# Changes to a minibinder against a family 4 glycosyl hydrolase

The target is a bacterial sequence, possibly a single domain, from the alpha-galactosidases/6-phospho-beta-glucosidases of glycosyl hydrolase family 4.

Target sequence: MNKITFMGAGSTVFVRNVLGDCMCTQSLRDWEFALYDIDPVRLQESFEIISAMNRTKGGHGKVTAYLGVENRKEALRGGPIRNQRHPSGPL

Starting binder: DEEYGIFIHTKNGGPYKPIDVDKLESEEDLEEVAKEILDMIFDAIDEPKSEKPYQRILAAVKALKAAA

The two are predicted to dock like this:
Amino acid sequence: MNKITFMGAGSTVFVRNVLGDCMCTQSLRDWEFALYDIDPVRLQESFEIISAMNRTKGGHGKVTAYLGVENRKEALRGGPIRNQRHPSGPL
Amino acid sequence: DEEYGIFIHTKNGGPYKPIDVDKLESEEDLEEVAKEILDMIFDAIDEPKSEKPYQRILAAVKALKAAA
Repeated sequence: MNKITFMGAGSTVFVRNVLGDCMCTQSLRDWEFALYDIDPVRLQESFEIISAMNRTKGGHGKVTAYLGVENRKEALRGGPIRNQRHPSGPL
Repeated sequence: DEEYGIFIHTKNGGPYKPIDVDKLESEEDLEEVAKEILDMIFDAIDEPKSEKPYQRILAAVKALKAAA
């Protein structure tokens, strides 16, 4: 699954404006839309807004929230691990 | 303190664009970042490049700078 990750996704205007057009694009609307931030309140707000947009556009995407530094690595990891590309160092 | 950026992962690669808001000093800096985001998105999808999202992406970059 293809993935787009927003670091600093608690900036709701930033994420909404970029993703709003992406979710209208047929080739992108079924991607994972990953939202990362360290602020739990702002991240939850963005997650709810982007999830609602995804539903309005047909629910083809997957919206994922990643909170905190402990989840940063997974937020930046590509989609399904078993695609043709591994993160360097799955060992 | 806050980390901003966009990561895209597809079979064509995994480009990452960090956004250093402290280095966005001029209108040209904001426009350049907006163009880079537009390019990386359309480079990652199998569609003709469209300039339609540019103004909203530019507005997003400006909002990010103002909030920083």

All structures and binding effects here were predicted rather than measured, and may be mistaken.

## Trial 1: I6V and T10S

With I6V in the binder's first strand and T10S in the following loop, the design ranked better and became the current lead. The shorter V6 still lay against target I4 and F6 but no longer reached F14. S10 kept target W31 and let go of N2. Elsewhere, binder A44 gained W31 and binder I19 lost F14. Smaller side chains may have let the strand settle more comfortably, though neither change could be credited alone.

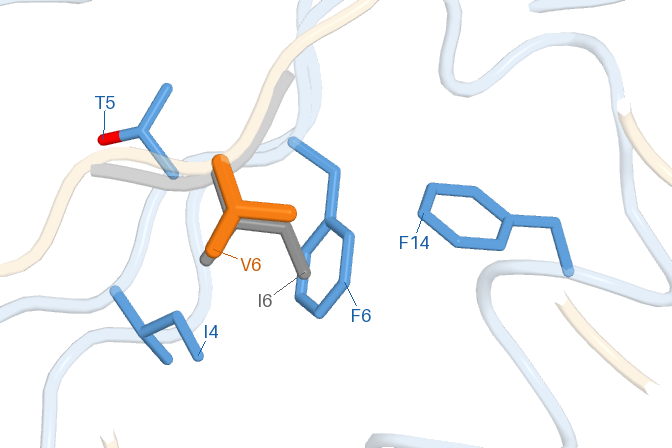
I6V beside target I4, T5, F6 and F14, with the old side chain in gray, the new one in orange and target residues in blue. These views use one predicted model apiece and draw its polar contacts as dashes; the description keeps to bonds found in a majority of the models.

## Trial 2: I8V and L64I

Pairing I8V in the first strand with L64I in the second helix ranked worse than the current lead. V8 still met target I4 and W31, and I64 still met target F14, while binder A60 lost target N17. The smaller or differently branched side chains may have filled these hydrophobic sites less well.

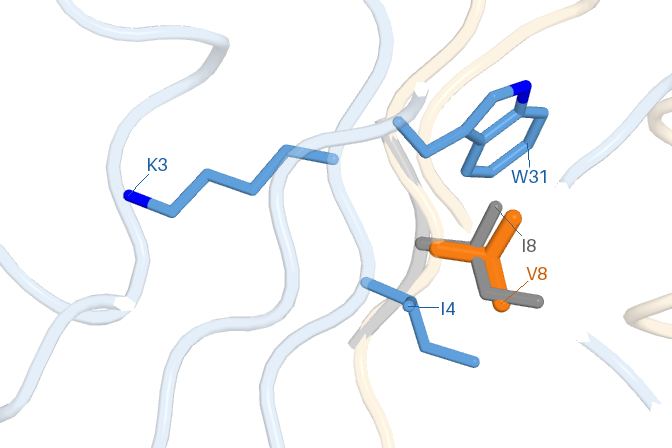
I8V with target K3, I4 and W31.

## Trial 3: K11T

The loop change K11T made the binder less likely to bind, by the model. Lysine and threonine both only grazed target N2, so the contacts did not explain the decline.

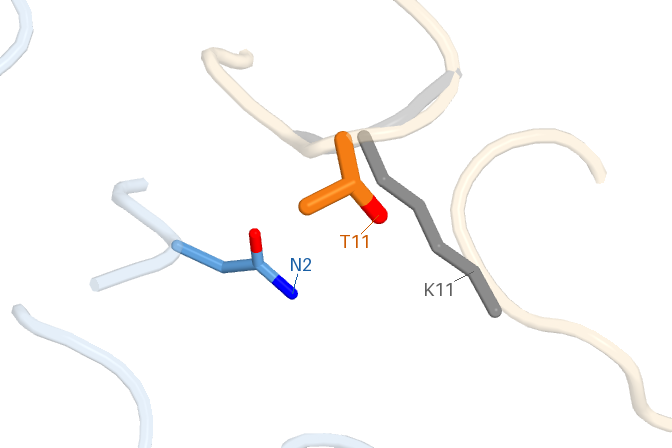
K11T near target N2.

## Trial 4: I41G and A60P

Combining I41G in the first helix with A60P in the second ranked far worse, and the model could not place the binder reliably. I41 had lightly touched target I4, V18 and L28, and A60 had rested against target F14 and N17. Glycine removes a hydrophobic side chain and proline interrupts a helix's hydrogen bonds, so either could have disturbed the fold.

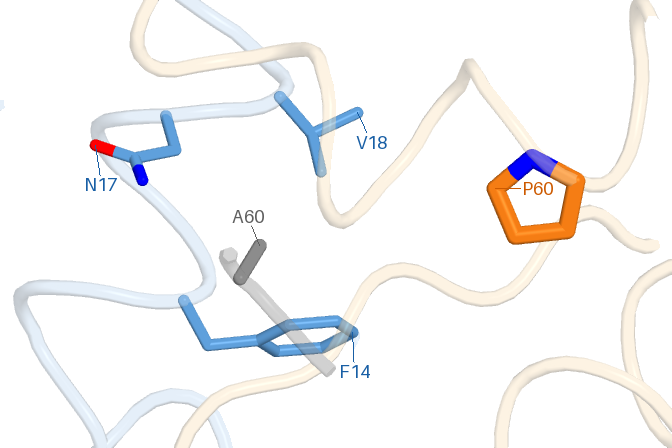
A60P, laid onto the earlier design's pose, with target F14, N17 and V18.

## Trial 5: G5R

G5R, in the first strand, left the design far less likely to bind, by the model. G5 had formed a backbone hydrogen bond with target M7, whereas the variant had no dependable binding position. There was probably too little room for arginine where the two backbones met.

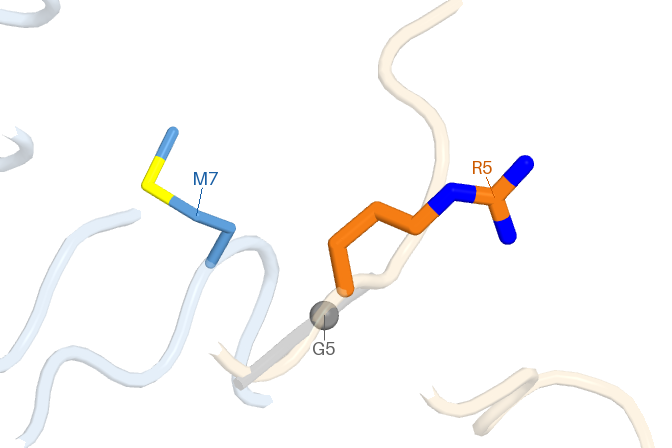
G5R beside target M7.

## Trial 6: V21P

The binder loop change V21P ranked better and was carried forward in the current lead. Neither residue was in lasting contact with the target. Proline restricts backbone motion and may have steadied the loop, but the contacts offered no explanation.

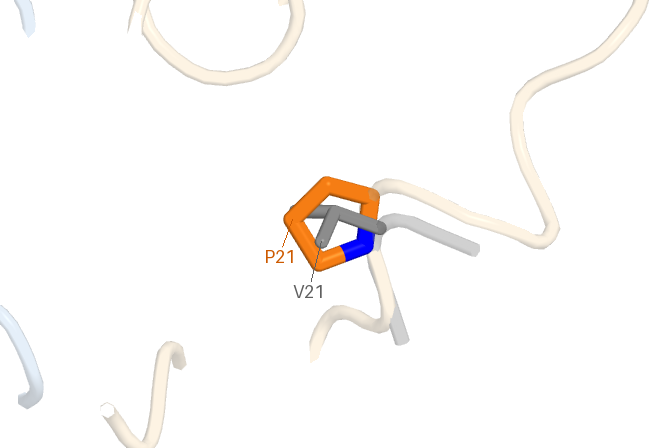
V21P, with no target residue near enough to be drawn.

## Trial 7: E47V

With E47V, in the loop between the binder's helices, the design ranked far worse. E47 had lain against target S27 and hydrogen-bonded to both its side chain and its backbone. Valine's side chain cannot form such bonds, and it fell out of contact. Binder S10 also lost target W31, although binder I37 gained F14. Losing the polar anchor was the likely cause.

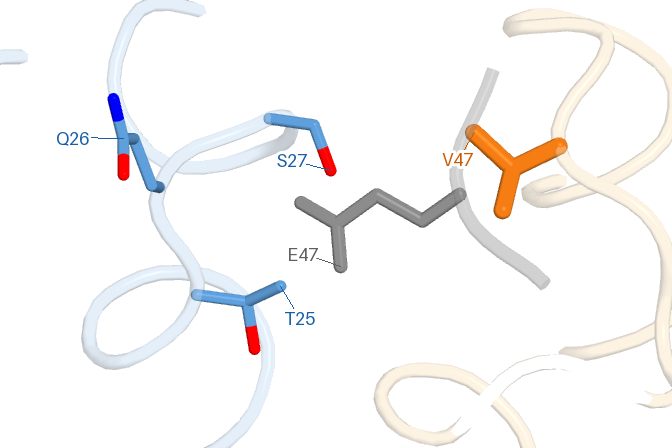
E47V with target T25, Q26 and S27.

## Trial 8: F42R

By the model, F42R in the first helix made binding far less likely. Neither side chain consistently touched the target, yet binder E47 lost its bond to the backbone of target S27 and binder A60 lost N17. Binder R56 did gain packing against target D21. The phenylalanine may have supported the binder's own fold in a way that a charged residue could not.

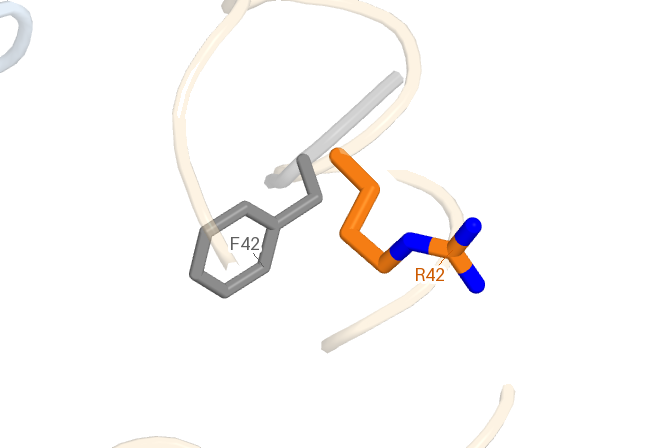
Binder F42R, with no target residue within drawing range.

## Trial 9: A60G

A60G, in the second helix, ranked better and joined the current lead. Alanine had pressed against target F14 and N17, while glycine only brushed V13, F14 and N17. Binder V6, I19 and I37 all gained contact with F14, though binder F7 lost target R77 and binder Y16 lost L76. Glycine usually destabilizes a helix, but here removing a methyl group may have let other hydrophobic side chains close around F14.

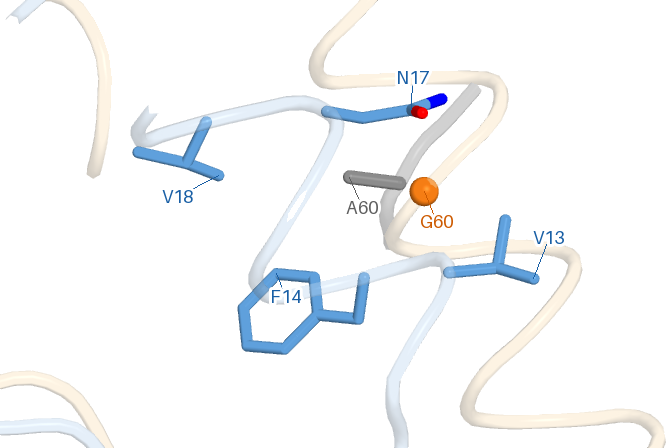
A60G facing target V13, F14, N17 and V18.

## Trial 10: F7I

F7I, in the first strand, ranked about the same and was not kept. Isoleucine preserved the backbone hydrogen bond to target T5 and the contacts with T5 and L76, and added M7. Binder H9 gained target R77 and a hydrogen bond to the L76 backbone, while binder Y16 lost M7. An aromatic ring did not appear necessary here.

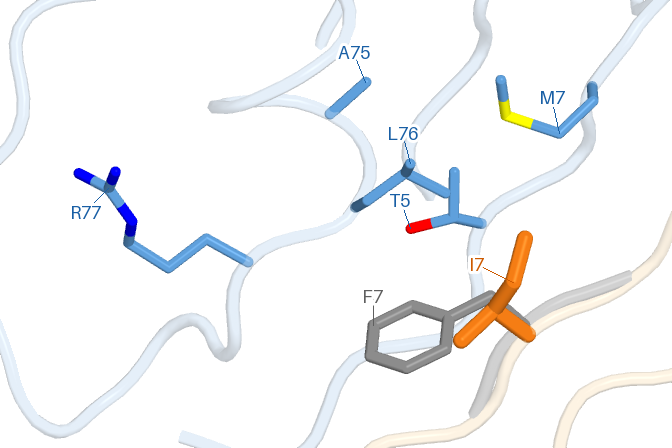
F7I among target T5, M7, A75, L76 and R77.

## Trial 11: E3K

Reversing a charge in the binder's opening loop with E3K ranked worse. The backbone hydrogen bond to target G8 survived, but the salt bridge to target R72 and the contact with M7 did not. Binder S10 also lost target W31, and binder I41 gained C22. Lysine probably suited the neighborhood of a positive arginine less well than glutamate had.

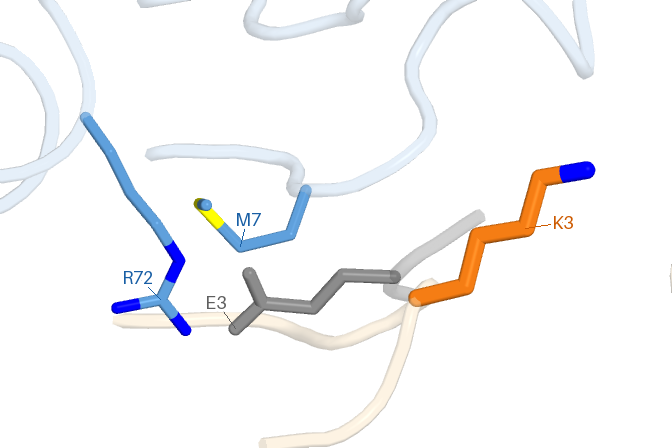
E3K with target M7 and R72.

## Trial 12: E47L and R56Q

Together, E47L in the loop between the helices and R56Q in the second helix made the design far less likely to bind, by the model. L47 merely skimmed target S27, without glutamate's hydrogen bonds. Q56 lost arginine's salt bridge to target D21 and the hydrogen bond to N17. Binder P53 also parted from D21, and binder S10 from W31. The result agreed with E47V, although R56Q may have added to the cost.

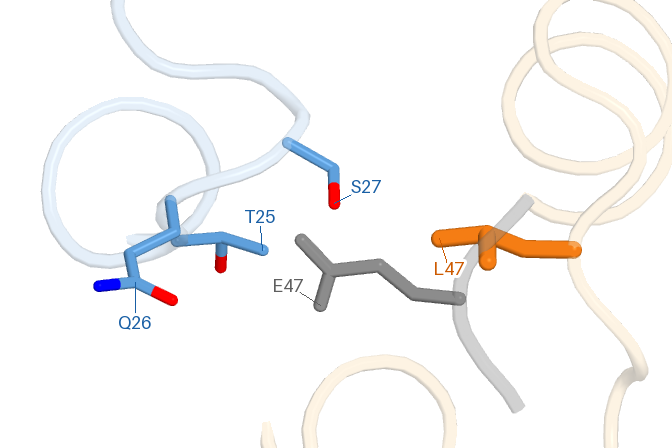
E47L with target T25, Q26 and S27.

## Trial 13: E2I

E2I, in the opening loop, left the ranking essentially unchanged, and the current lead stood. E2 had sat near target D37, which shares its negative charge. Isoleucine removed that pairing and leaned against target I38, while binder F7 regained target R77. The repulsion may have mattered little so close to the chain's end.

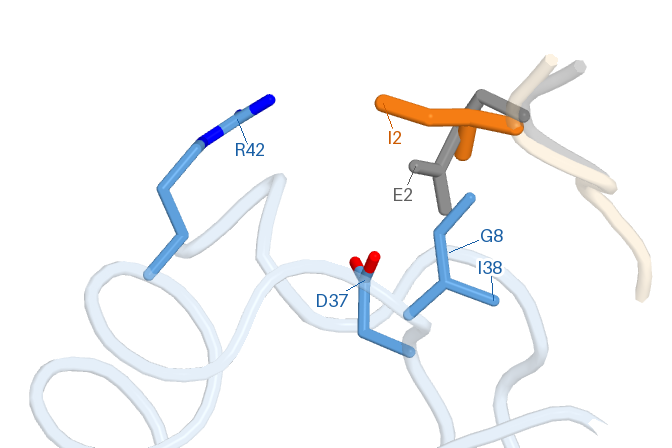
E2I near target G8, D37, I38 and R42.

## Trial 14: I8W

Enlarging a first-strand residue with I8W ranked far worse. Isoleucine had fitted against target I4 and W31, but with tryptophan the model found no convincing complex. The large ring system was probably too bulky for a site at the center of the strand pairing.

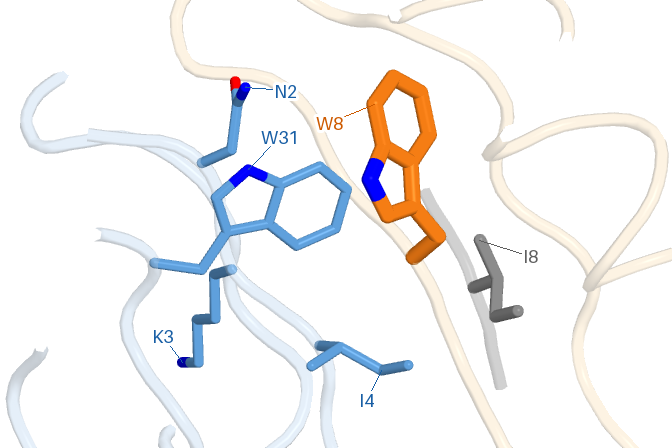
I8W with target N2, K3, I4 and W31.

## Trial 15: S10T and R56Q

Restoring the loop threonine with S10T, alongside R56Q in the second helix, made the design less likely to bind, by the model. T10 touched target N2 in place of W31. Q56 retained the hydrogen bond to target N17 but, being neutral, could not keep the salt bridge to D21. Either loss could have contributed.

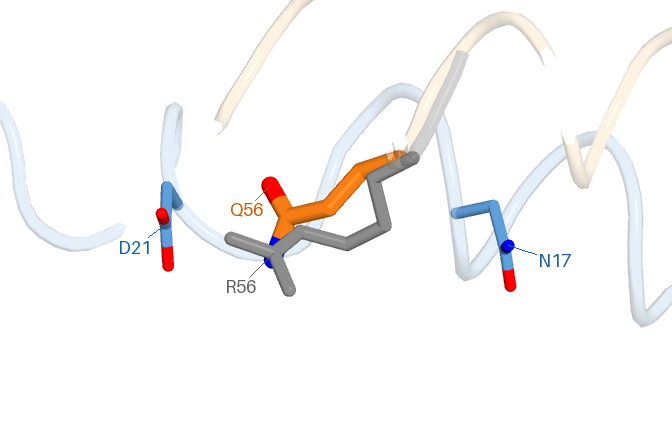
R56Q beside target N17 and D21.

## Trial 16: Y4I and K11H

The loop changes Y4I and K11H, on either side of the first strand, ranked far worse. Tyrosine had lain against target G8, whereas isoleucine made only glancing contact with M7 and G8. H11, like lysine, hardly reached target N2. Binder E3, V6 and S10 lost target M7, F14 and W31 respectively, and new contacts from binder L30, F42 and I57 did not compensate. The strand seemed less well seated, though the two changes could not be separated.

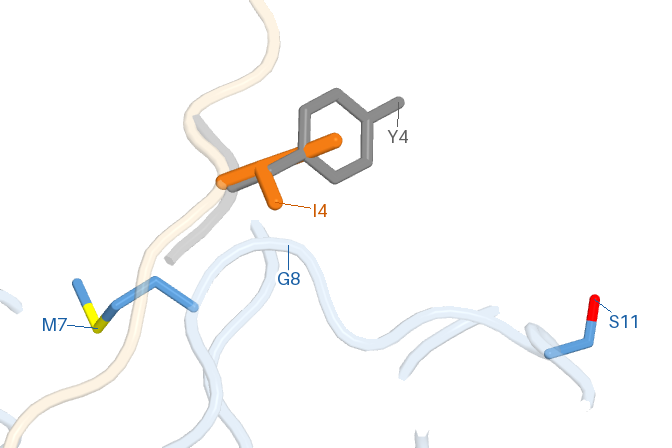
Y4I with target M7, G8 and S11.

## Trial 17: Y4R

On its own, Y4R in the opening loop made binding far less likely, by the model. Arginine still touched target G8 but brought a positive charge near target R42. The binder shifted: its E3 lost the M7 contact and the backbone bond to G8, while its L30 and A34 met target F14. Repulsion may have contributed, but the decline with neutral isoleucine suggested that tyrosine's flat ring also mattered.

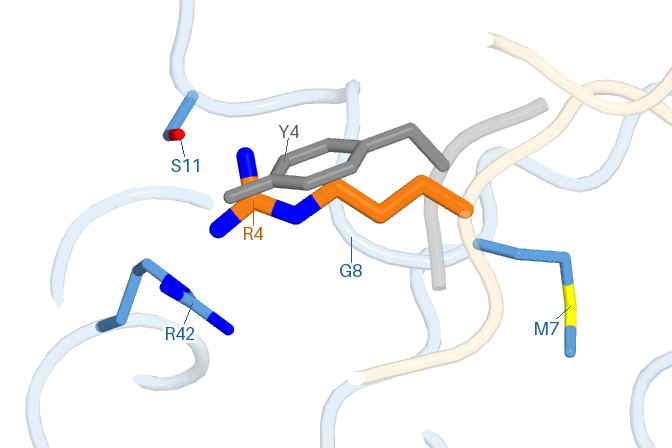
Y4R near target M7, G8, S11 and R42.

## Trial 18: D1V

D1V, at the binder's N-terminus, ranked worse. Both residues had only marginal contact with target I38, and binder R56 gained packing against target D21. These contacts did not account for the result.

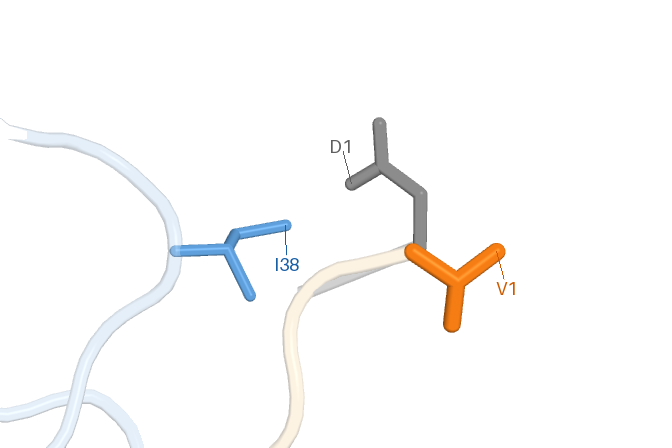
D1V near target I38.

## The resulting design

The best design came from trial 9 and carried I6V, T10S, V21P and A60G. It ranked far better than the starting binder, with a confidently predicted interface.

Final binder: DEEYGVFIHSKNGGPYKPIDPDKLESEEDLEEVAKEILDMIFDAIDEPKSEKPYQRILAGVKALKAAA

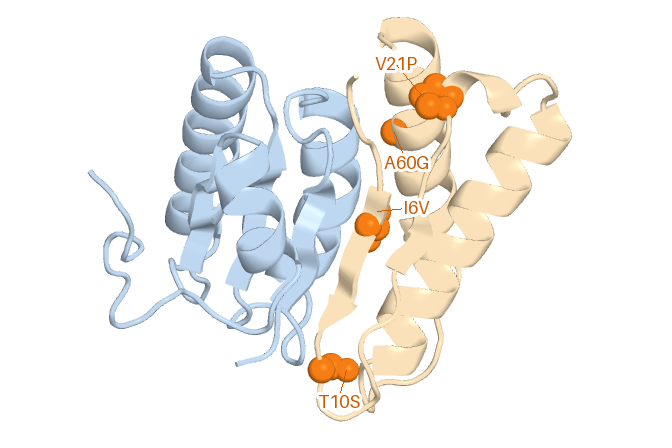
The whole final complex, with the target in pale blue, the binder in pale orange and side chains that differ from the start as orange spheres.

## What the predictions favored

The predictions favored a binder strand running along the target's first strand, with backbone hydrogen bonds from binder E3, G5, F7 and H9 to target G8, M7, T5 and K3. Tyrosine suited binder position 4 and glycine position 5. Medium-sized hydrophobic residues at 6 and 8 covered target I4, F6 and W31, while position 7 accepted phenylalanine or isoleucine.

Target F14 was a hydrophobic center, surrounded by binder V6, I19, I37, V61 and L64, with glycine at 60 apparently making room. Around the edges, the model favored glutamate at binder position 47 for target S27 and at position 3 for target R72. Arginine at 56 paired with target D21, though it was never changed alone. Away from the interface, proline at 21 and phenylalanine at 42 were preferred.

The predictions argued against bulky replacements at binder positions 5 and 8, positive charges at 3, 4 and 42, hydrophobic replacements for E47, and the combination of glycine at 41 with proline at 60. Binder D1 and K11 were also better left in place, for reasons their slight contacts did not reveal.